# A nanobody against a phage GYF domain-containing protein

A tryptophan, the largest of the side chains, marks one helix of the binding site on this target, a GYF domain-containing protein from unclassified Caudoviricetes. The rest of the site mixes acidic and hydrophobic residues across helices and a neighboring loop. All structures and binding outcomes here were computational predictions, and none was measured.

Target sequence: MKIALDYDGTYTQDPEIWDLFLYNFWQRGHDVRVVTHRHAELDKIEDLPLGTQIIYTDGVAKKWYCEHREPFWVPDIWIDDKPKGILENGPLDMETIQKWRDNGYK

Starting nanobody (VHH): QVQLVESGGGLVQAGASLRLSCAASGSLVNNPSAIFGWYRQAPGKQRELVAAIFVRSGSTNYADSVKGRFTISRDRAKNMVYLQMNSLKPEDTAVYYCNFLLLMRGNPIDSWGQGTQVTVSS

Co-folded model of the target and the binder:
């Protein structure tokens, strides 16, 4: 199976149980990846298990992004606490704007 | 990559206390996905989990046989893991091993110390 795991509000609610989930599914040959609306350069995830593949959609609807952008990896199963973000673009949040300002608008 | 060195074992009377120490070294010892554990193996028995501590949260788990008597703790600054063993019983006699487990994509890191003998006389 190809499984997309959300980060914010899903993984972050209980990282220890999700680390076990990720490990156990990988050991059985499932392709589990983190798919997030976060921005790769401004809002990098740094606390996932080593070797976790992460797809950053930069606020773009997750399904559309997975279908049309590298690596063209389309999951069979979505695990997400906010399922609207699978089909819809996310709003530009104030935390992301503040991080961009702190990095000197780079 | 992770090296573990146990100390603090010995011979004690029933009802006594001991504190085991595990010195951990390596670049991954503070990885948030890591779990430190104490295991024990008595003669003729399989190695069993005694206590575990999660690096990220500091959450702990215990075998039922030691719950309320043993406490696992970790000093992040010193990279030390401890097992405080109180109210020791003859049944606690075993070699105690420190374990480091890092779950990751691919092969996990599963490192063991050399073990330290604990003997509890009646």
């Amino acid at each position: 199976m190809k499984i997309a795991l959300d980060y914010d509000g899903t993984y972050t609610q209980d990282p220890e149980i999700w680390d076990l989930f990720l490990y156990n599914f990988w050991q059985r040959g499932h392709d589990v990846r983190v798919v997030t609306h976060r921005h790769a350069e401004l809002d990098k995830i740094e606390d996932l298990p080593l070797g976790t593949q992460i797809i950053y959609t930069d606020g773009v609807a997750k399904k559309w992004y997975c279908e049309h952008r590298e690596p063209f990896w389309v999951p069979d199963i979505w695990i997400d606490d906010k399922p609207k973000g699978i089909l819809e673009n996310g709003p530009l949040d104030m935390e992301t704007i503040q991080k961009w300002r702190d990095n000197g608008y780079k | 990559q992770v090296q573990l060195v146990e100390s603090g074992g010995g011979l004690v009377q029933a009802g006594a206390s001991l504190r085991l120490s595990c010195a951990a070294s390596g670049s991954l010892v503070n990885n948030p996905s890591a779990i430190f554990g104490w295991y024990r193996q008595a003669p003729g028995k399989q190695r069993e989990l005694v206590a575990a501590i999660f690096v990220r949260s500091g959450s702990t788990n215990y075998a039922d046989s030691v719950k309320g008597r043993f406490t696992i703790s970790r000093d992040r600054a010193k990279n030390m893991v401890y097992l405080q063993m109180n109210s020791l019983k003859p049944e606690d006699t075993a070699v105690y091993y420190c374990n480091f487990l890092l779950l990751m994509r691919g092969n996990p890191i599963d490192s063991w110390g050399q073990g330290t003998q604990v003997t509890v006389s009646s």

Residues are numbered sequentially along each chain, without an antibody numbering scheme. The target's helices contributed Y11, P15, E16, D19, L20, Y23, Q27 and the tryptophan, W26, while its loop ran from D47 to Q53. In the starting model, the binder's CDR1 lay by target D19 and D47, its CDR2 reached Y11, P15, E16 and those same aspartates, and its CDR3 stretched from L20 toward W26 and the loop.

Each design was made from the best one so far, called the reference, and compared with it. Edits always name binder residues.

## 1. L102I and R105S

With L102I and R105S in CDR3, the design scored far below the reference, the starting nanobody, and gave no reliable pose. L102 had only grazed target L50. R105 had packed on target W26 and G51, formed a salt bridge with D31, and hydrogen-bonded to Q53 and, backbone to backbone, to L50. Serine's short reach was a plausible cause, but the paired edits could not be separated.

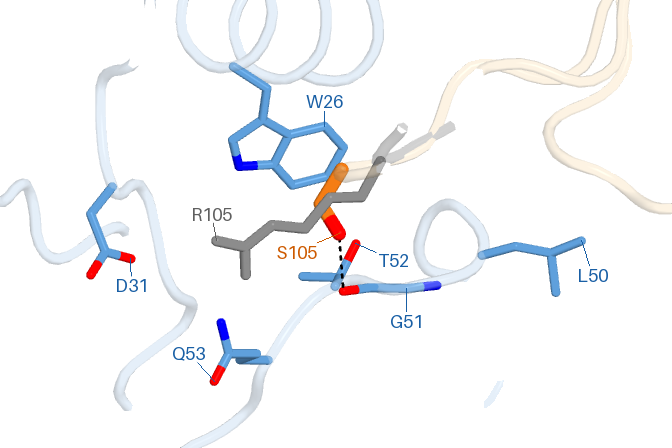
R105S near target W26, D31, L50, G51 and Q53, with the old side chain gray, the new one orange and target residues blue. The close-ups each come from a single predicted structure, whose polar contacts are dashed; a bond that most other predictions lack is treated as absent in the text.

## 2. S33I

S33I in CDR1 scored far below the reference. Serine had hydrogen-bonded to target D19, whereas the isoleucine design could not be placed with confidence. A branched, nonpolar side chain has no donor to offer a carboxylate and may also have crowded the spot.

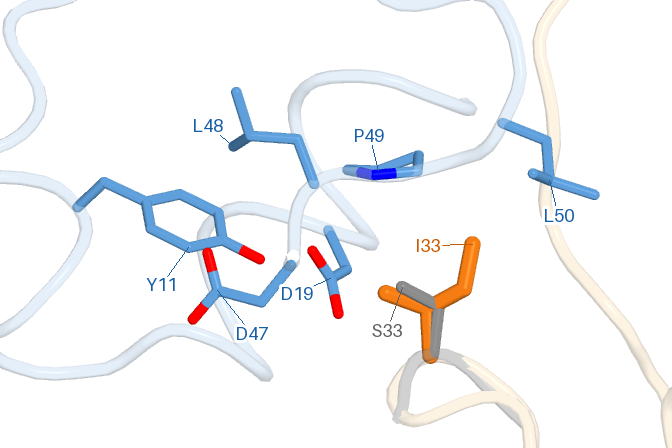
S33I among target Y11, D19, D47 and P49.

## 3. M104V

The CDR3 edit M104V left the design far below the reference. Methionine had rested against target L50, and no dependable pose emerged with valine. Though also hydrophobic, valine is shorter and branches beside the backbone, so it may have been unable to follow methionine's path.

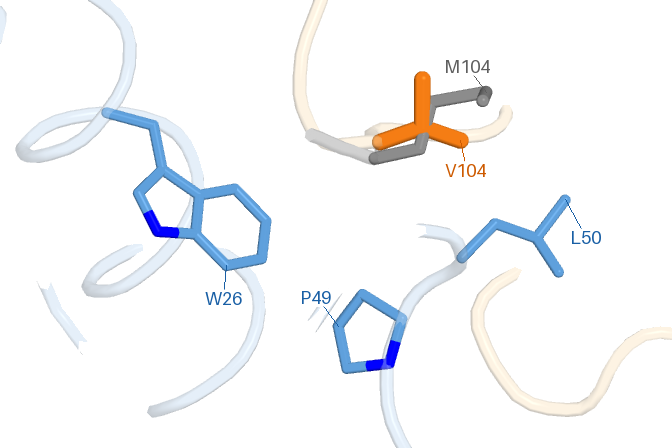
M104V beside target W26, P49 and L50.

## 4. L102T

L102T scored above the reference and replaced it. This CDR3 position remained marginal, trading a faint contact with target L50 for one with Y23. Elsewhere, binder S33 gained packing on target P49, F54 gained packing on L20, and S59 formed a hydrogen bond to E16. Binder R56 lost its salt bridge to target D47, and G106 its backbone hydrogen bond to Q27. The benefit seemed indirect, perhaps a small resettling of the loops around a smaller, polar residue.

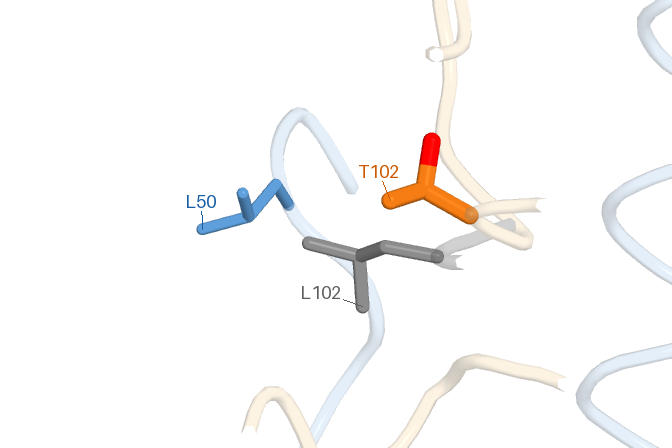
L102T near target L50.

## 5. L101M

L101M, in CDR3, scored below the new reference. Both side chains packed on target Y23, and the design even recovered the links from binder R56 to target D47 and from G106 to Q27. The contacts did not explain the decline, though methionine's greater flexibility might have suited the ring less well.

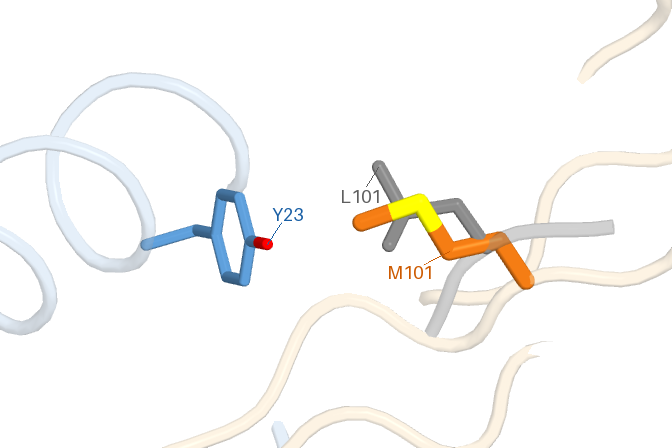
L101M against target Y23.

## 6. S33M and L101Y

Combining S33M in CDR1 with L101Y in CDR3 put the design far below the reference, with no trustworthy pose. S33 had hydrogen-bonded to target D19 and packed on P49, while L101 had leaned on Y23. Both replacements added bulk, and methionine removed a hydroxyl, so either could have been responsible.

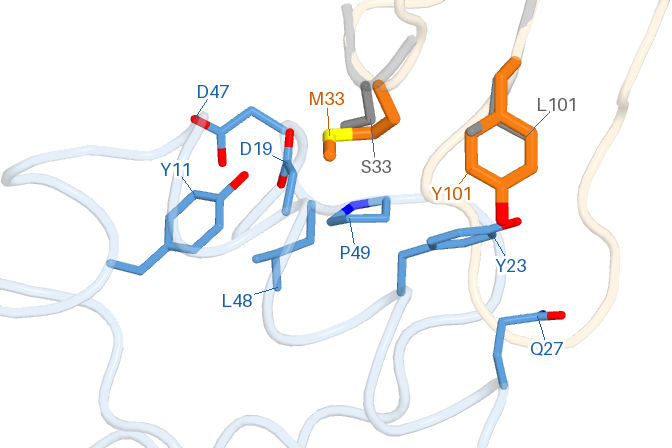
S33M and L101Y laid onto the earlier design's pose, near target D19, Y23 and P49.

## 7. F54Y

F54Y in CDR2 scored far below the reference. Phenylalanine had packed against target E16 and L20, but the tyrosine design found no convincing placement. The only addition was a hydroxyl, suggesting that the ring's tip had little room or no suitable polar partner.

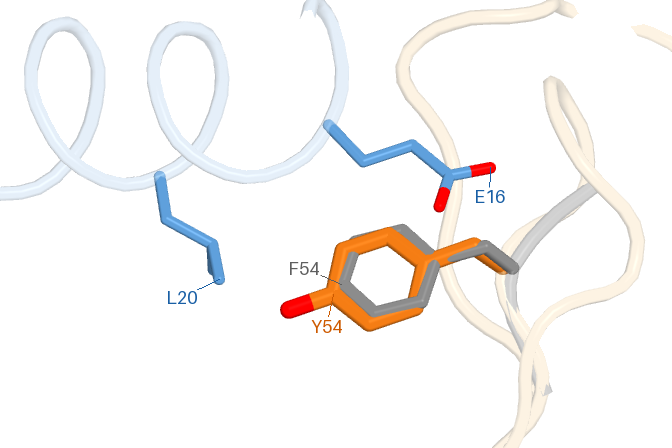
F54Y laid onto the earlier design's pose, beside target E16 and L20.

## 8. P32R

With P32R in CDR1, the design scored above the reference and was carried forward. Proline had only brushed target D19, whereas arginine formed a salt bridge with D47. Binder R56 also regained its bridge to D47, although S57 lost a backbone hydrogen bond to target E16. A long, positive side chain appeared well matched to this acidic part of the loop.

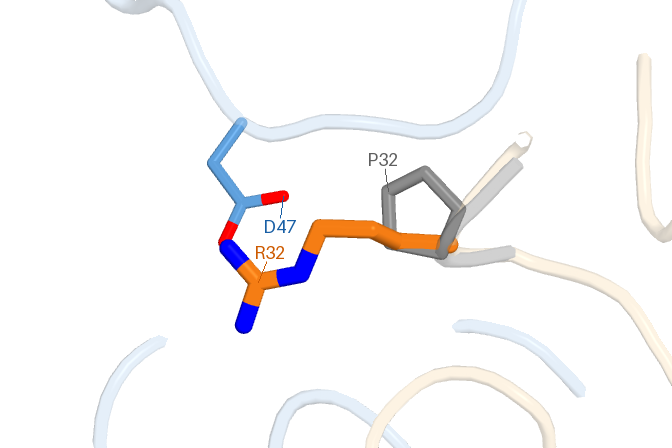
P32R near target D47.

## 9. A34S

A34S scored level with the reference, which was kept. Neither residue at this CDR1 position touched the target consistently, so the new hydroxyl had no evident partner there. Binder R56 gained packing on target E16 and S57 recovered its backbone hydrogen bond to it, without a clear benefit.

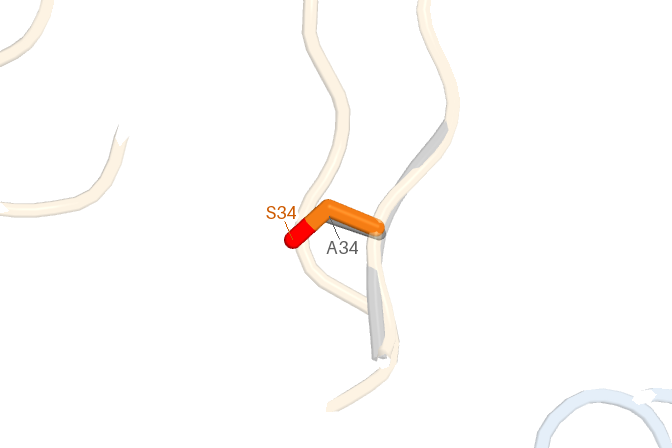
A34S, with no target residue close enough to be drawn.

## 10. N31I

The CDR1 edit N31I fell far below the reference and yielded no credible pose. Asparagine had made only glancing contact with target L50, too little to explain the result. It may have supported the shape of CDR1 in a way that isoleucine could not.

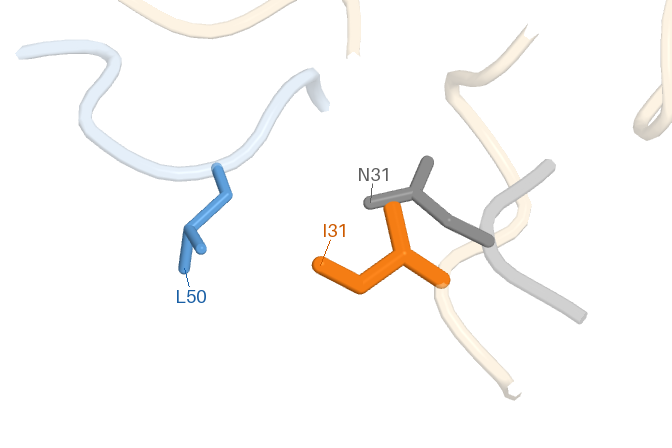
N31I near target L50.

## 11. R105F

R105F scored far below the reference, and its pose was left unresolved. The CDR3 arginine had packed on target W26 and G51, hydrogen-bonded to Q53 and paired its backbone with that of L50. An aromatic ring might seem a natural neighbor for tryptophan, but this position apparently depended on arginine's flexible reach or charged tip.

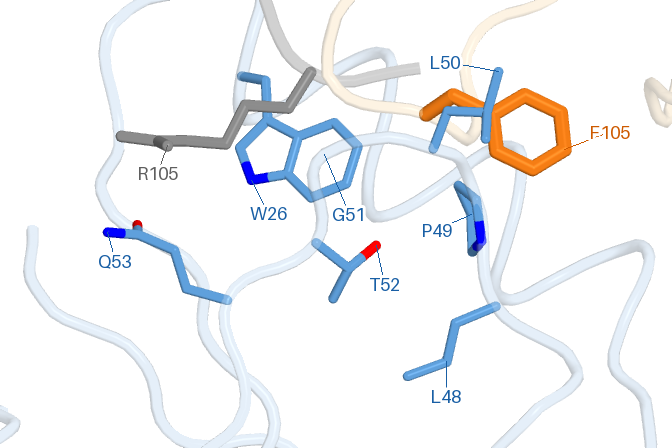
R105F laid onto the earlier design's pose, among target W26, L50, G51 and Q53.

## 12. S57K and T102L

Together, S57K in CDR2 and T102L in CDR3 scored above the reference and became the new one. S57 had hydrogen-bonded to target E16, while K57 packed on it and hydrogen-bonded through its backbone. Position 102, back to its original leucine, still only skimmed target Y23. Binder R56 gained packing on target E16, G106 regained its backbone bond to Q27, and L28 lost packing on L50.

Lysine's charge may have suited the acidic surroundings, although it made no salt bridge. Neither edit was tested alone on this reference, so the credit belonged to the pair.

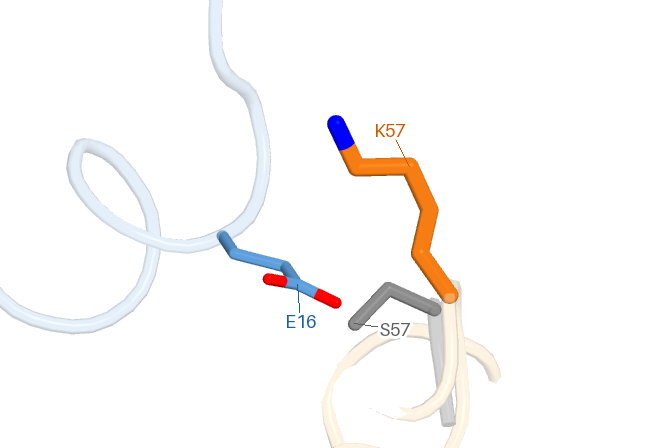
S57K beside target E16.

## 13. M104Y

M104Y dropped the design far below the reference. Tyrosine packed on target L50 just as methionine had, so the contacts offered no explanation. Since both a smaller branched residue and a larger ring had fared badly at this CDR3 position, methionine's slim, adaptable shape may have mattered.

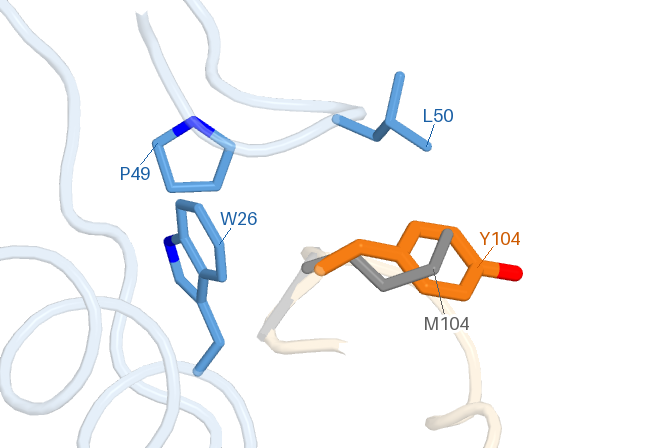
M104Y near target W26, P49 and L50.

## 14. S33K and G58R

The design carrying S33K in CDR1 and G58R in CDR2 scored far below the reference. Where serine had engaged target D19 and P49, lysine formed salt bridges with D19 and D47, hydrogen-bonded to Y11 and packed along D19 and D47 to P49. G58 had grazed target E16, but R58 made no lasting contact.

Binder K57 gained a salt bridge to target E16 and L28 regained packing on L50. However, F54 lost its packing on target E16 and L20, and R56 its hydrogen bond to Y11. Lysine may have intruded on R56, or replacing glycine may have strained CDR2. The new salt bridges evidently did not compensate.

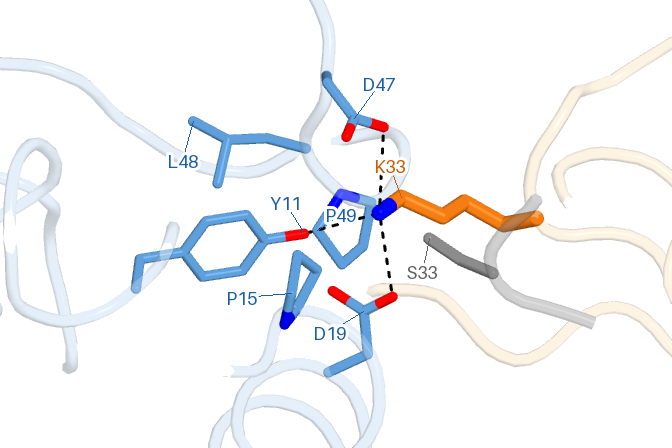
S33K among target Y11, D19, D47, L48 and P49.

## 15. R105L and G106K

R105L with G106K, both in CDR3, scored far below the reference, and the pose shifted. R105 had engaged target W26, L50, G51 and Q53, and the G106 backbone had bonded to Q27. Now L105 just reached target E41, K106 made a backbone hydrogen bond to it, and binder R32 lost its salt bridge to D47. Losing either arginine's reach or glycine's backbone freedom could have dislodged the loop.

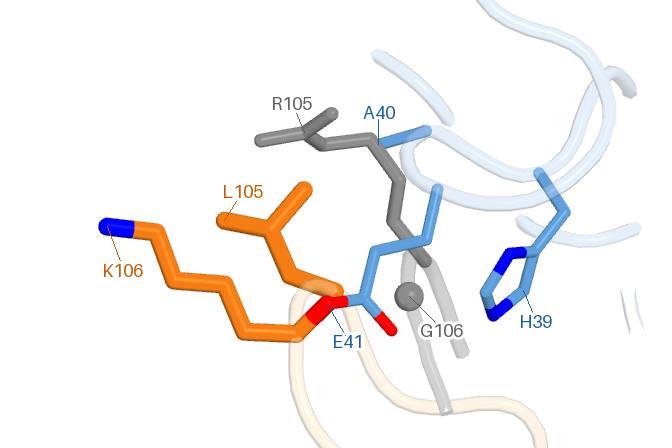
R105L and G106K near target H39, A40 and E41, with the old binder laid onto the new pose.

## 16. P108Y

P108Y in CDR3 landed far below the reference. Proline had packed on target Y23 and Q27, and tyrosine kept only Y23. Binder R32 gained packing on target D47, but S33 lost P49, F54 lost L20, and K57 lost its backbone bond to E16. These distant losses suggested that the compact, rigid proline had helped seat the whole binder.

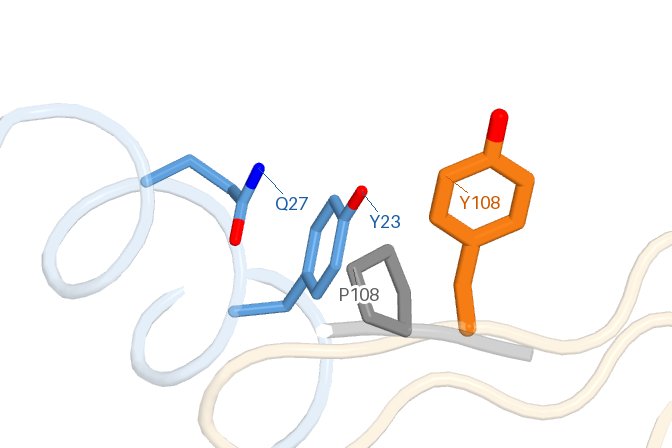
P108Y against target Y23 and Q27.

## 17. S33G

S33G scored far below the reference and produced no well-defined pose. Glycine removed the CDR1 side chain that had hydrogen-bonded to target D19 and packed on P49. Because it could not have crowded anything, the result pointed to the loss of serine's contacts or to a looser backbone.

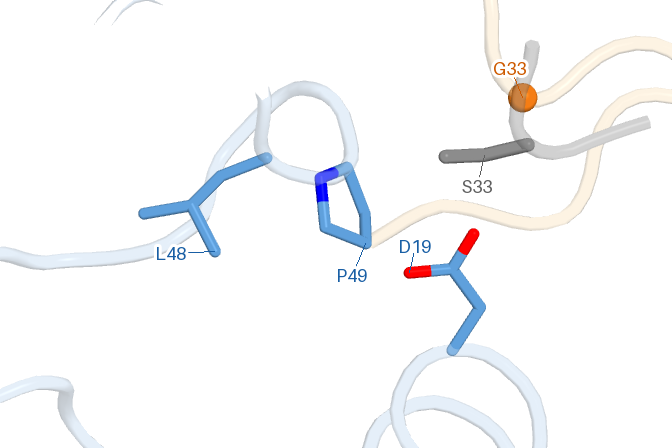
S33G near target D19, L48 and P49.

## The best design

Design 12 was the best overall, scoring far above the starting nanobody with a confidently predicted interface. It differed from the start only by P32R and S57K, since position 102 had returned to leucine.

Final nanobody: QVQLVESGGGLVQAGASLRLSCAASGSLVNNRSAIFGWYRQAPGKQRELVAAIFVRKGSTNYADSVKGRFTISRDRAKNMVYLQMNSLKPEDTAVYYCNFLLLMRGNPIDSWGQGTQVTVSS

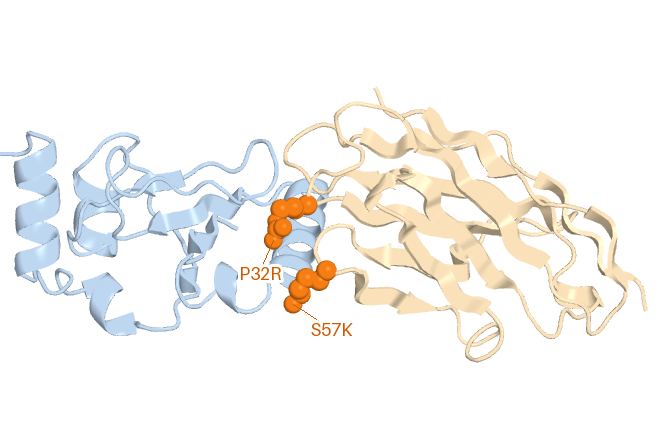
The whole final complex, with the target pale blue, the binder pale orange and side chains that differ from the start as orange spheres.

## What the predictions favored

Around the target's acidic residues, the predictions favored well-placed positive side chains. Binder R32 bridged to target D47, and R56, never edited, bridged to D19 and D47 while hydrogen-bonding to Y11. Binder K57 and S59 engaged target E16, though lysine's own contribution was not isolated. Position 33 favored a small hydrogen-bond donor facing target D19, and every design that replaced its serine scored far lower.

The hydrophobic surfaces favored specific shapes: phenylalanine at binder 54 against target E16 and L20, leucines at 101 and 103 and proline at 108 around Y23, and methionine at 104 against L50. Beside target W26, the models favored arginine at binder 105, with its backbone paired to L50, followed by G106 bonding to Q27.

Binder positions 34 and 102 showed some tolerance, but slight contact did not guarantee it, as N31I demonstrated. The predictions argued against tyrosine at 54, 104 or 108, against replacing S33 or R105, and against accepting new salt bridges at the expense of established packing.